# Reshaping a nanobody against the inhibitor of trypsin and Hageman factor

An arginine on a helix of the target offered a binder two things: a charged tip for polar partners and a long stem for nonpolar ones. Around it lay glutamates, a histidine and a patch of aliphatic side chains. The target was the inhibitor of trypsin and Hageman factor, a plant protein, and the binder was a nanobody of 119 residues.

Target sequence: MTTCPDGKSSWPELVGVHGEAAAAIIERENLNVKAGVVKEGTLVTTDFRCDRVRVWVDSYGIVSMAPKIG

Starting nanobody: EVQLLESGGGLVQPGGSLRLSCAASGRLSNLVATAWFRQAPGKERELVSEIILGTHLYYADSVKGRFTISRDNSKNTLYLQMNSLKPEDTAVYYCNALILLSSSVPDYWGQGTLVTVSS

This is the structural model for those sequences.
């Protein structure tokens, strides 16, 4: 049984995109998630959530790893 | 300032085709994505298709295989080719451009063009 909403769950094409633009794209492609920009090195919780996408960005604000649900 | 103007909507029979156009006035500097959205009566606006960074294409599942998004850079115009139209495609279709500015990611919307698919 699926525990997460159906829909797109990963955005490898957004690596290299400005983080706020990536977050906007993610949310319009999957209405069941909220995307938030997170700077590398930020302490975050280790839980898993089906409605969250963390958009990890480098010091220039550029997406550094493929955003995904988690 | 950017203005978007849609055209090409109309009344078409099921199974028919239409091509929507979206002409942009002004220069679209720092364009992140351009897209077509639609809003059927009594429903929320939904993303139909988009072009991200000029190279990656997205289609909603409901239109895959029937709709094709494209862009003509020489005319600064976005297109949506709609084939095999169904009554559930009836909606106002809106053109959208997502722009990156230094402190924000604003988008711009056209006024919409009505597509009616009916016998």
């Amino acid at each position: 049984m699926t525990t997460c909403p159906d829909g797109k769950s990963s955005w490898p094409e957004l690596v290299g995109v400005h983080g706020e633009a990536a977050a906007a794209i993610i949310e319009r492609e999957n209405l069941n998630v909220k995307a938030g920009v997170v700077k590398e090195g930020t302490l975050v919780t280790t839980d898993f959530r089906c409605d969250r996408v963390r958009v990890w960005v480098d010091s220039y604000g550029i997406v550094s790893m493929a955003p995904k649900i988690g | 300032e950017v203005q978007l103007l849609e055209s090409g909507g109309g009344l078409v029979q099921p199974g028919g085709s239409l091509r929507l156009s979206c002409a942009a006035s002004g220069r679209l500097s720092n364009l992140v994505a351009t897209a077509w959205f639609r809003q059927a009566p009594g429903k929320e606006r939904e993303l139909v298709s988009e072009i991200i960074l000029g190279t990656h294409l997205y289609y909603a599942d409901s239109v895959k295989g029937r709709f094709t998004i494209s862009r003509d850079n020489s005319k600064n115009t976005l297109y949506l080719q709609m084939n095999s139209l169904k009554p559930e495609d009836t909606a106002v279709y809106y053109c959208n451009a997502l722009i990156l500015l230094s402190s924000s990611v604003p988008d711009y919307w056209g006024q919409g063009t009505l597509v009616t698919v009916s016998s």

Every structure and outcome here was computed, and none was confirmed by experiment. Numbering runs sequentially along each chain rather than by an antibody scheme, and residues belong to the nanobody unless labelled as the target's.

In the starting model, F37, L47, E50 and N96 surrounded that arginine, target R28, while the binding loops CDR1, CDR2 and CDR3 covered the neighbouring surface. Each step made one or more replacements in the baseline, the best design up to that point, and was compared with it.

1. L100->D put an acid in CDR3 where leucine had rested against target H18. Predicted engagement of the target waned sharply. The variant could not be placed with confidence, so its contacts were unknown. In this version of the loop, aspartate apparently could not make up for the lost leucine.

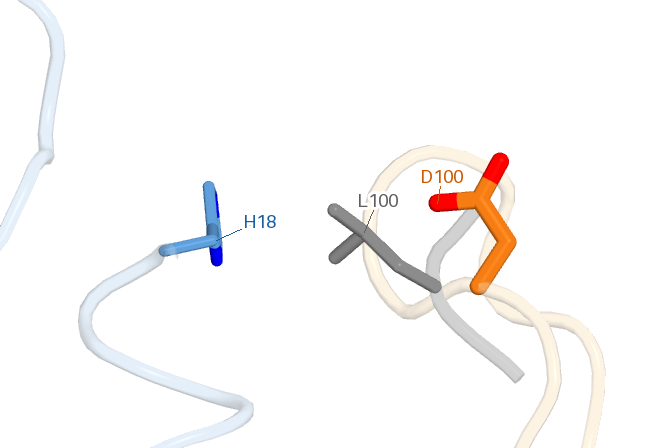
L100->D overlaid on the baseline pose, with the old side chain in gray, the new one in orange and target H18 in blue. Dashes in these pictures mark polar contacts in a single prediction; only those that persist from model to model count as bonds in the text.

2. A33->D in CDR1 came with E50->Y and I52->M in CDR2. A33 had grazed target R28, E50 had formed a salt bridge with it, and I52 had leaned on target I25. The calculation suggested far poorer binding. No reliable pose emerged. Losing the bridge or crowding the arginine were possible causes, but the replacements could not be judged separately.

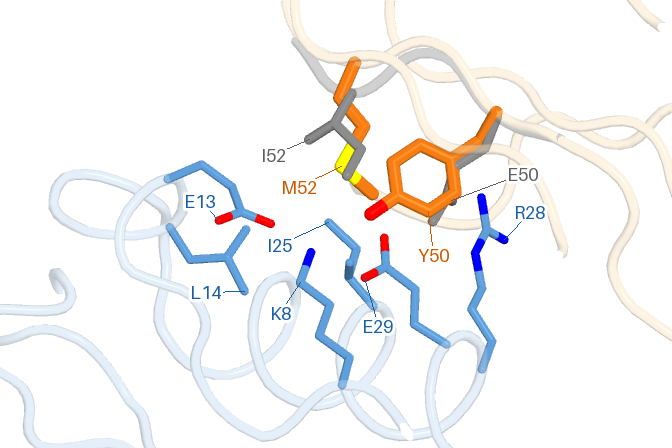
I52->M and E50->Y overlaid on the baseline pose near target I25, R28 and E29.

3. V105->R replaced a CDR3 valine that had sat against target E20 and A21. The modelled effect was a much looser hold, with no dependable pose. Although arginine can pair with glutamate, its length may have been a poor fit for a spot so close to the helix.

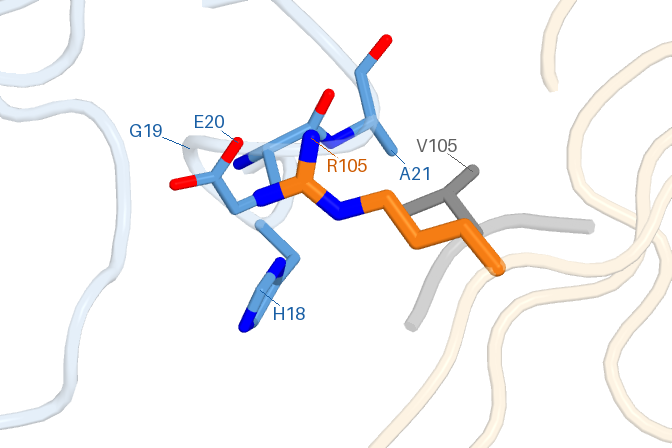
V105->R overlaid on the baseline pose beside target E20 and A21.

4. I52->W, H56->Y and L100->Y put large aromatic rings at positions that had touched target I25, E13 and H18, respectively. With these replacements, predicted affinity slipped a long way. The pose became uncertain, perhaps because the combined bulk kept the loops from settling on the target.

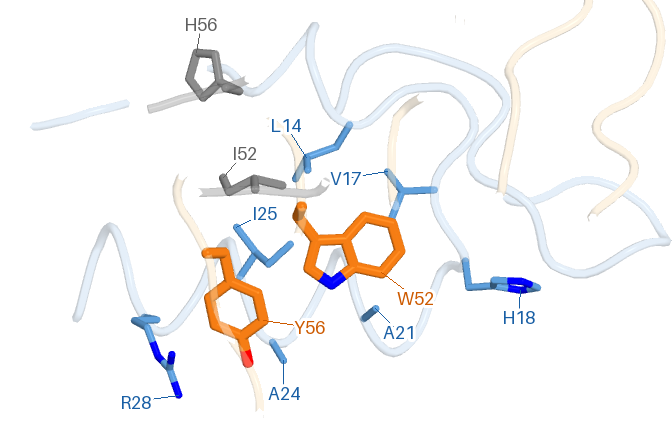
I52->W and H56->Y, with target residues including L14, V17, I25 and R28.

5. I52->V shortened the side chain on target I25, Y58->F removed a hydroxyl from the CDR2 ring on target E29, and V105->E replaced the valine on target E20 and A21. With all three present, the hold was expected to loosen greatly. No trustworthy pose was found. Repulsion between the new acid and target E20 was a plausible, untested contributor.

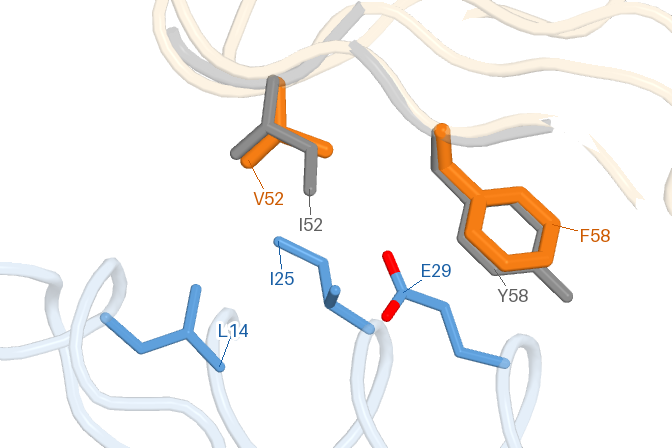
I52->V and Y58->F overlaid on the baseline pose near target L14, I25 and E29.

6. L100->S exchanged the leucine on target H18 for a small polar residue. Computed engagement fell steeply, and the model could not settle on a pose. Since neutral serine fared like aspartate, lost leucine packing seemed a likelier cause than charge in the starting design.

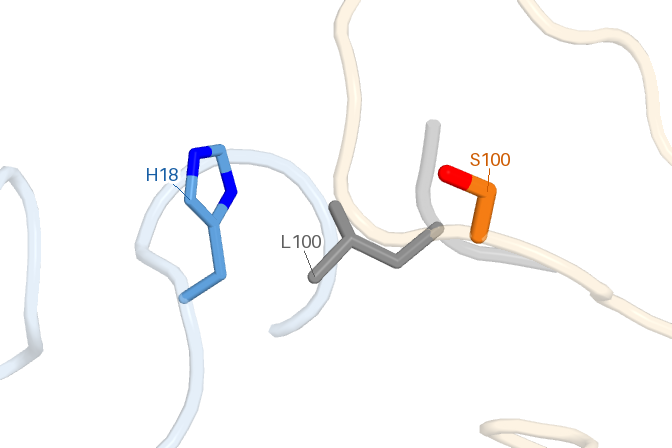
L100->S overlaid on the baseline pose next to target H18.

7. V32->W and A33->D in CDR1 joined L98->E in CDR3. V32 had contacted target A21, A33 had brushed target R28, and L98 had covered target I25. The prediction pointed to much poorer binding. There was no firm pose to inspect, but a large ring and two acids probably suited this partly nonpolar stretch of helix badly.

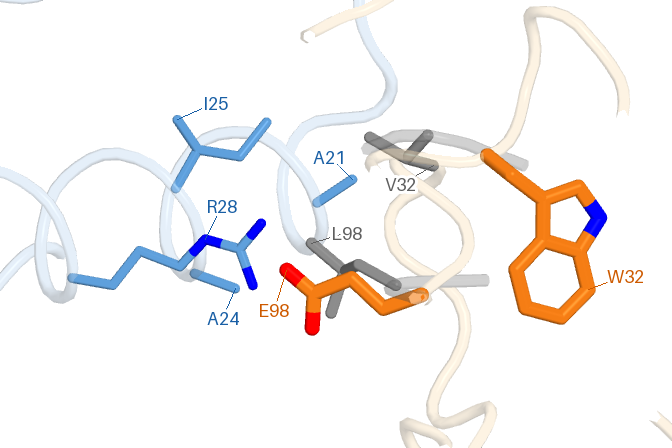
L98->E and V32->W overlaid on the baseline pose near target A21, A24, I25 and R28.

8. P106->Y changed a CDR3 proline that had made no lasting contact with the target. The predicted effect was a tighter hold, and the variant became the baseline. Tyrosine made no lasting contact either, but L98 now reached target R28 and D107 formed a salt bridge with it. Proline restricts the backbone, so replacing it may have let the loop bring these neighbours toward the arginine.

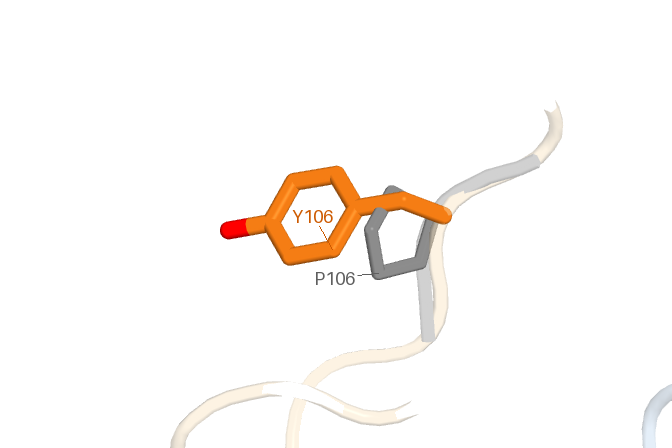
P106->Y, with no target residue near enough to be drawn.

9. N96->T, L98->W and V105->I all fell in CDR3. N96 had hydrogen-bonded to target R28, L98 had lain against target I25 and R28, and V105 against target E20 and A21. Where these replacements were made, computed affinity dropped heavily, leaving no credible pose. Threonine may have missed the hydrogen bond, or the larger side chains may have pushed the loop away.

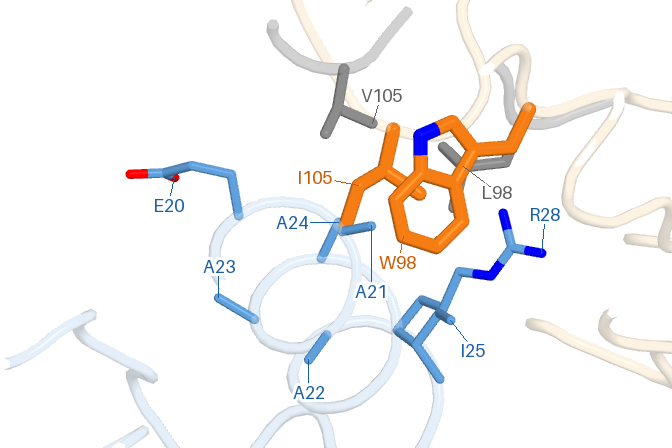
L98->W and V105->I overlaid on the baseline pose near target E20, A21, I25 and R28.

10. Y58->H, L100->D and S103->G came together. Y58 had lain on target E29 and hydrogen-bonded to its backbone, L100 had rested on target H18, and S103 in CDR3 had skimmed target E20. With this set, the hold was predicted to tighten, and all three entered the baseline. H58 stayed on target E29, D100 kept the contact with target H18 and added a hydrogen bond, and G103 grazed target H18 and E20, while L98 left target R28. The same aspartate had fared badly in step 1, so context mattered. Flexible G103 or the earlier Y106 may have helped it align with the histidine.

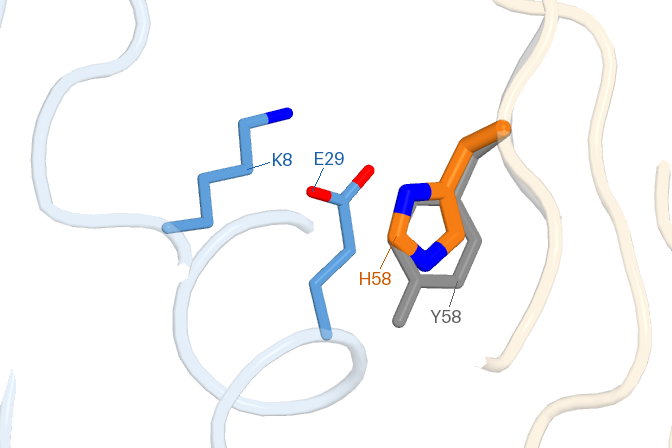
Y58->H beside target K8 and E29.

11. I52->L moved the branch point of the side chain on target I25. Predicted engagement persisted about unchanged, and the baseline stayed as it was. Leucine reached target E13 and L14 as well as I25, while V32 shifted from target A21 to target I25. The patch seemed to accept either isomer, and wider contact alone brought no clear benefit.

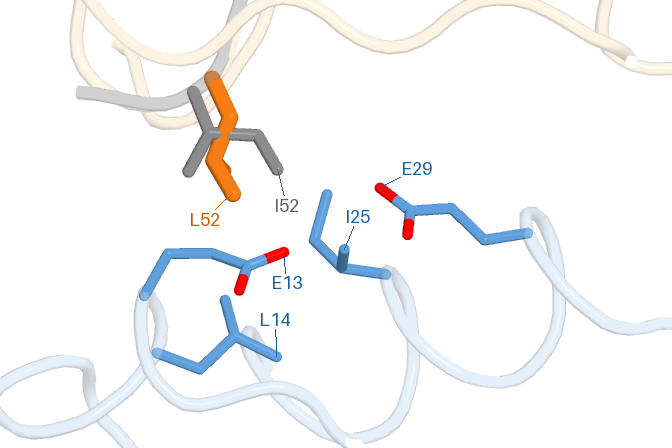
I52->L among target E13, L14, I25 and E29.

12. A33->S added a hydroxyl to an alanine that had lightly touched target I25 and R28. The model suggested poorer binding. Serine hydrogen-bonded to target R28, but D107 lost its salt bridge to that arginine and D100 lost its hydrogen bond to target H18. The new bond apparently cost more in neighbouring interactions than it supplied.

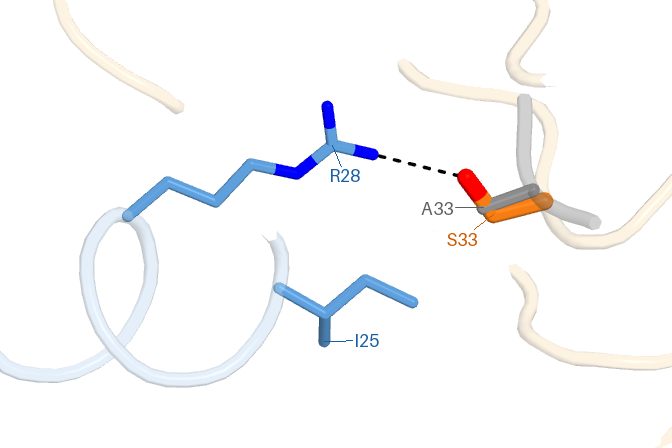
A33->S next to target I25 and R28.

13. A33->Y enlarged that same alanine, while L53->T and H56->Q altered CDR2 residues that had met target V17 and E13, respectively. The computed effect was a far looser hold, and placement was unreliable. Tyrosine may have lacked room near target I25 and R28, although either CDR2 replacement could also have contributed.

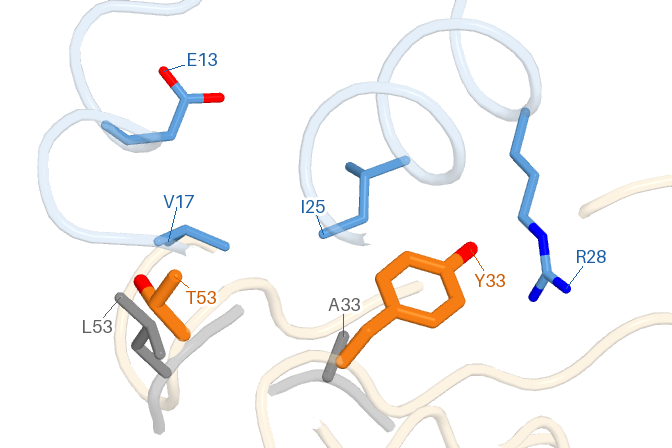
A33->Y and L53->T with target E13, V17, I25 and R28.

14. E50->L removed the acid paired with target R28, L53->E put a charge where leucine had met target V17, and V105->N replaced the valine on target E20 and A21. With these made, modelled affinity slipped severely. No convincing pose remained. Each replacement reversed the polar or nonpolar character of a contact residue, so any of them might have been responsible.

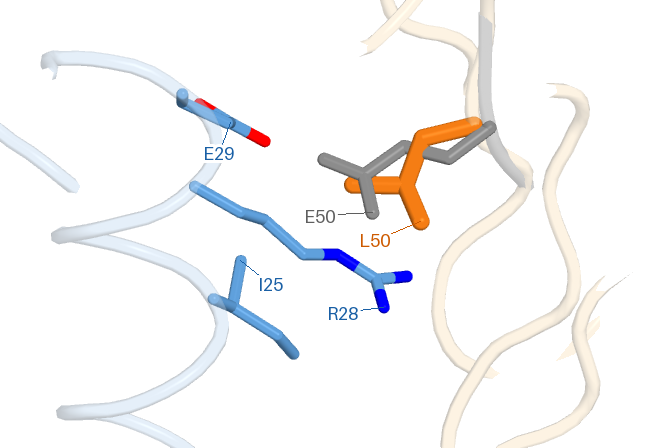
E50->L overlaid on the baseline pose near target I25, R28 and E29.

15. H58->Y, D100->S and G103->Y revisited the positions of step 10. H58 had touched target E29, D100 had hydrogen-bonded to target H18, and G103 had skimmed target H18 and E20. Given these replacements, the hold was expected to loosen markedly. Y58 still met target E29, but S100 and Y103 only brushed target H18, and the bridge from D107 to target R28 disappeared. Losing both the hydrogen bond and the bridge suggested a poorly seated CDR3.

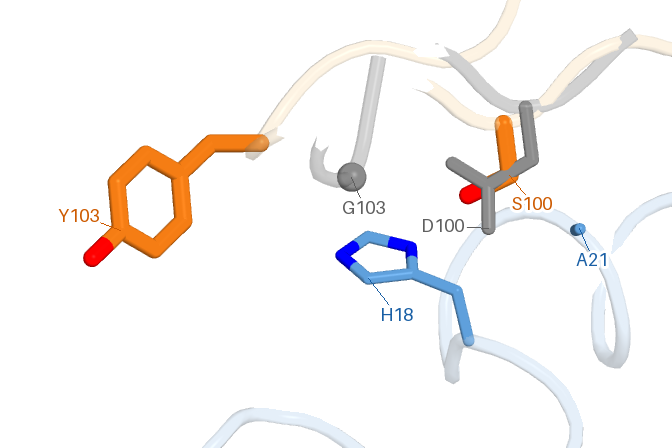
D100->S and G103->Y near target H18 and A21.

16. H56->R put a long, positive side chain where histidine had lain against target E13. Modelled engagement waned greatly. Arginine hydrogen-bonded to the backbone of target E13 and V15 without forming a salt bridge. Meanwhile L47 came off target R28, E50 off target E29 and I52 off target I25, and E50 drew near the like charge of target E13. Accommodating the arginine probably displaced this side of the interface.

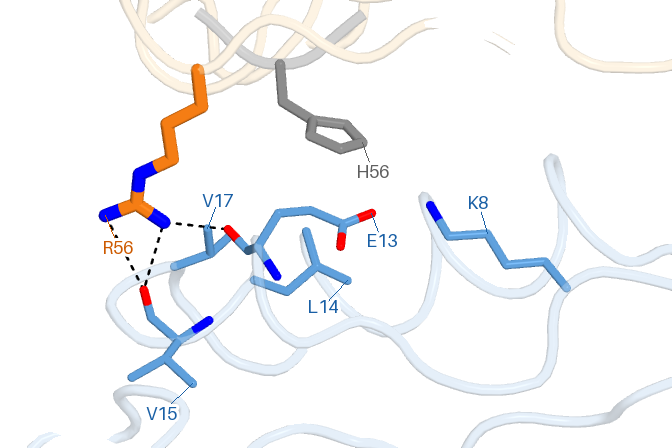
H56->R with target K8, E13, L14, V15 and V17.

17. L53->F swapped the leucine on target V17 for an aromatic residue. The calculation indicated poorer binding. Phenylalanine met the same valine and nothing else shifted, so the contacts did not explain the loss.

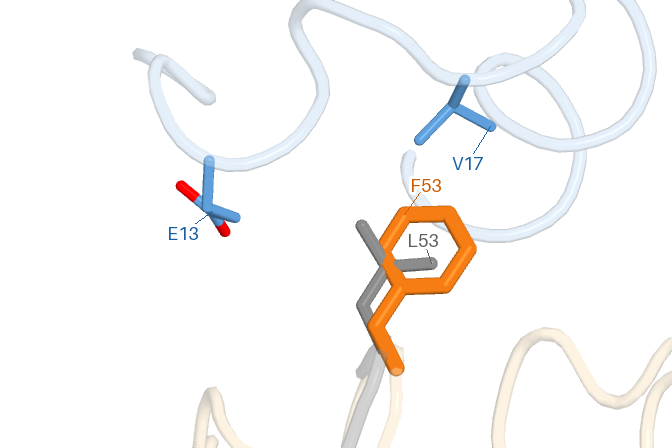
L53->F beside target E13 and V17.

18. E50->Q neutralized the acid bridging to target R28, L53->T shortened the residue on target V17, and V105->L lengthened the one on target E20 and A21. The predicted effect was a much looser hold. Q50 hydrogen-bonded to target R28 and E29, T53 scarcely reached target V17, and L105 retained only target A21. Relief of the repulsion between E50 and target E29 seemingly could not offset the combined loss of a salt bridge and packing.

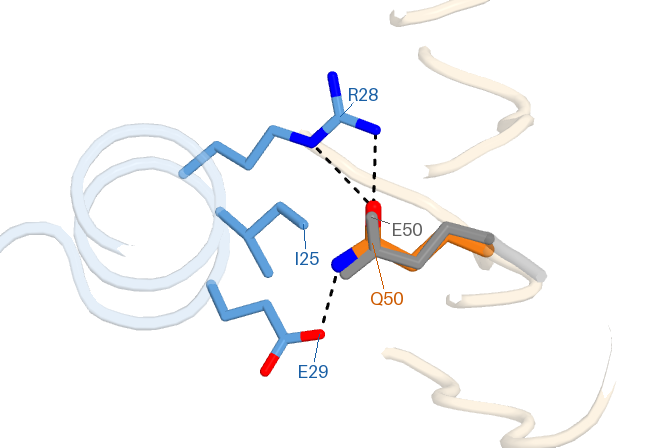
E50->Q near target I25, R28 and E29.

19. I52->L and H58->F changed the residues on target I25 and E29, and I99->F changed a CDR3 residue with no consistent target contact. With these made, predicted affinity climbed, and the variant became the baseline. L52 spanned target E13, L14 and I25, F58 lay on target E29, and F99 still had no consistent partner. L98 regained target R28, while V32 left target A21 and D107 lost its salt bridge. Because I52->L alone had made little difference, the gain probably needed one or both phenylalanines, perhaps through better packing or an altered loop shape.

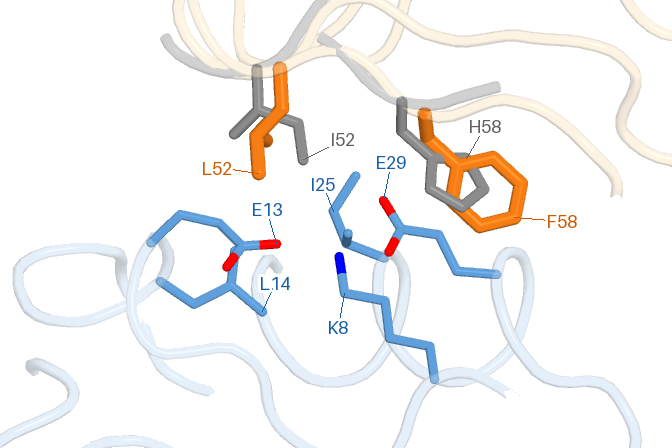
I52->L and H58->F with target K8, E13, L14, I25 and E29.

The design from step 19 was the best overall. It carried I52->L, Y58->F, I99->F, L100->D, S103->G and P106->Y, had a confidently modelled interface, and was predicted to bind far better than the starting nanobody.

Final nanobody: EVQLLESGGGLVQPGGSLRLSCAASGRLSNLVATAWFRQAPGKERELVSEILLGTHLFYADSVKGRFTISRDNSKNTLYLQMNSLKPEDTAVYYCNALFDLSGSVYDYWGQGTLVTVSS

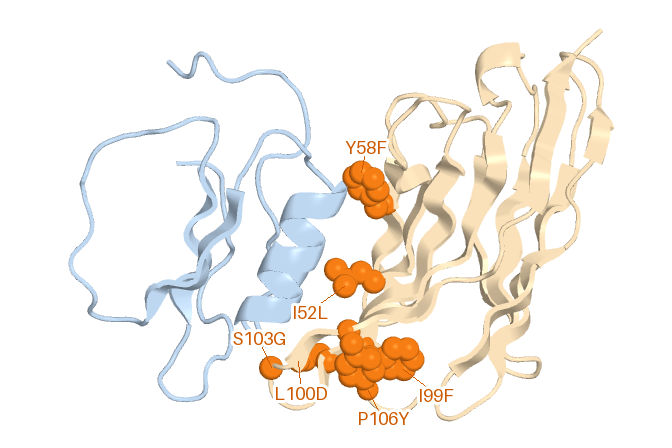
The final complex, with the target in pale blue, the nanobody in pale orange and the side chains that differ from the start as orange spheres.

The predictions favored a binder that enclosed target R28 with mixed chemistry: a salt bridge from E50, a hydrogen bond from N96, and nonpolar packing from F37, L47 and L98. Every variant that replaced E50, N96 or L98 fared far worse, although each carried other replacements too. F37 and L47 were never varied.

Around that centre, the models preferred leucine or isoleucine at 52 over target I25, histidine at 56 against target E13, a ring at 58 on target E29, and compact valine at 105 against target E20 and A21. Aspartate at 100 suited target H18 only in designs that also had G103, Y106 and a replacement at 58. Position 106 showed that a residue with no lasting target contact could still improve predicted binding.

The predictions disfavored serine in place of A33, phenylalanine at 53, serine at 100, and arginine at 56 or 105 despite the nearby target glutamates. Combinations that put tryptophan against the helix also fared badly. Overall, they favored moderately sized side chains on the helix, and new hydrogen bonds only where the surrounding interface stayed largely intact.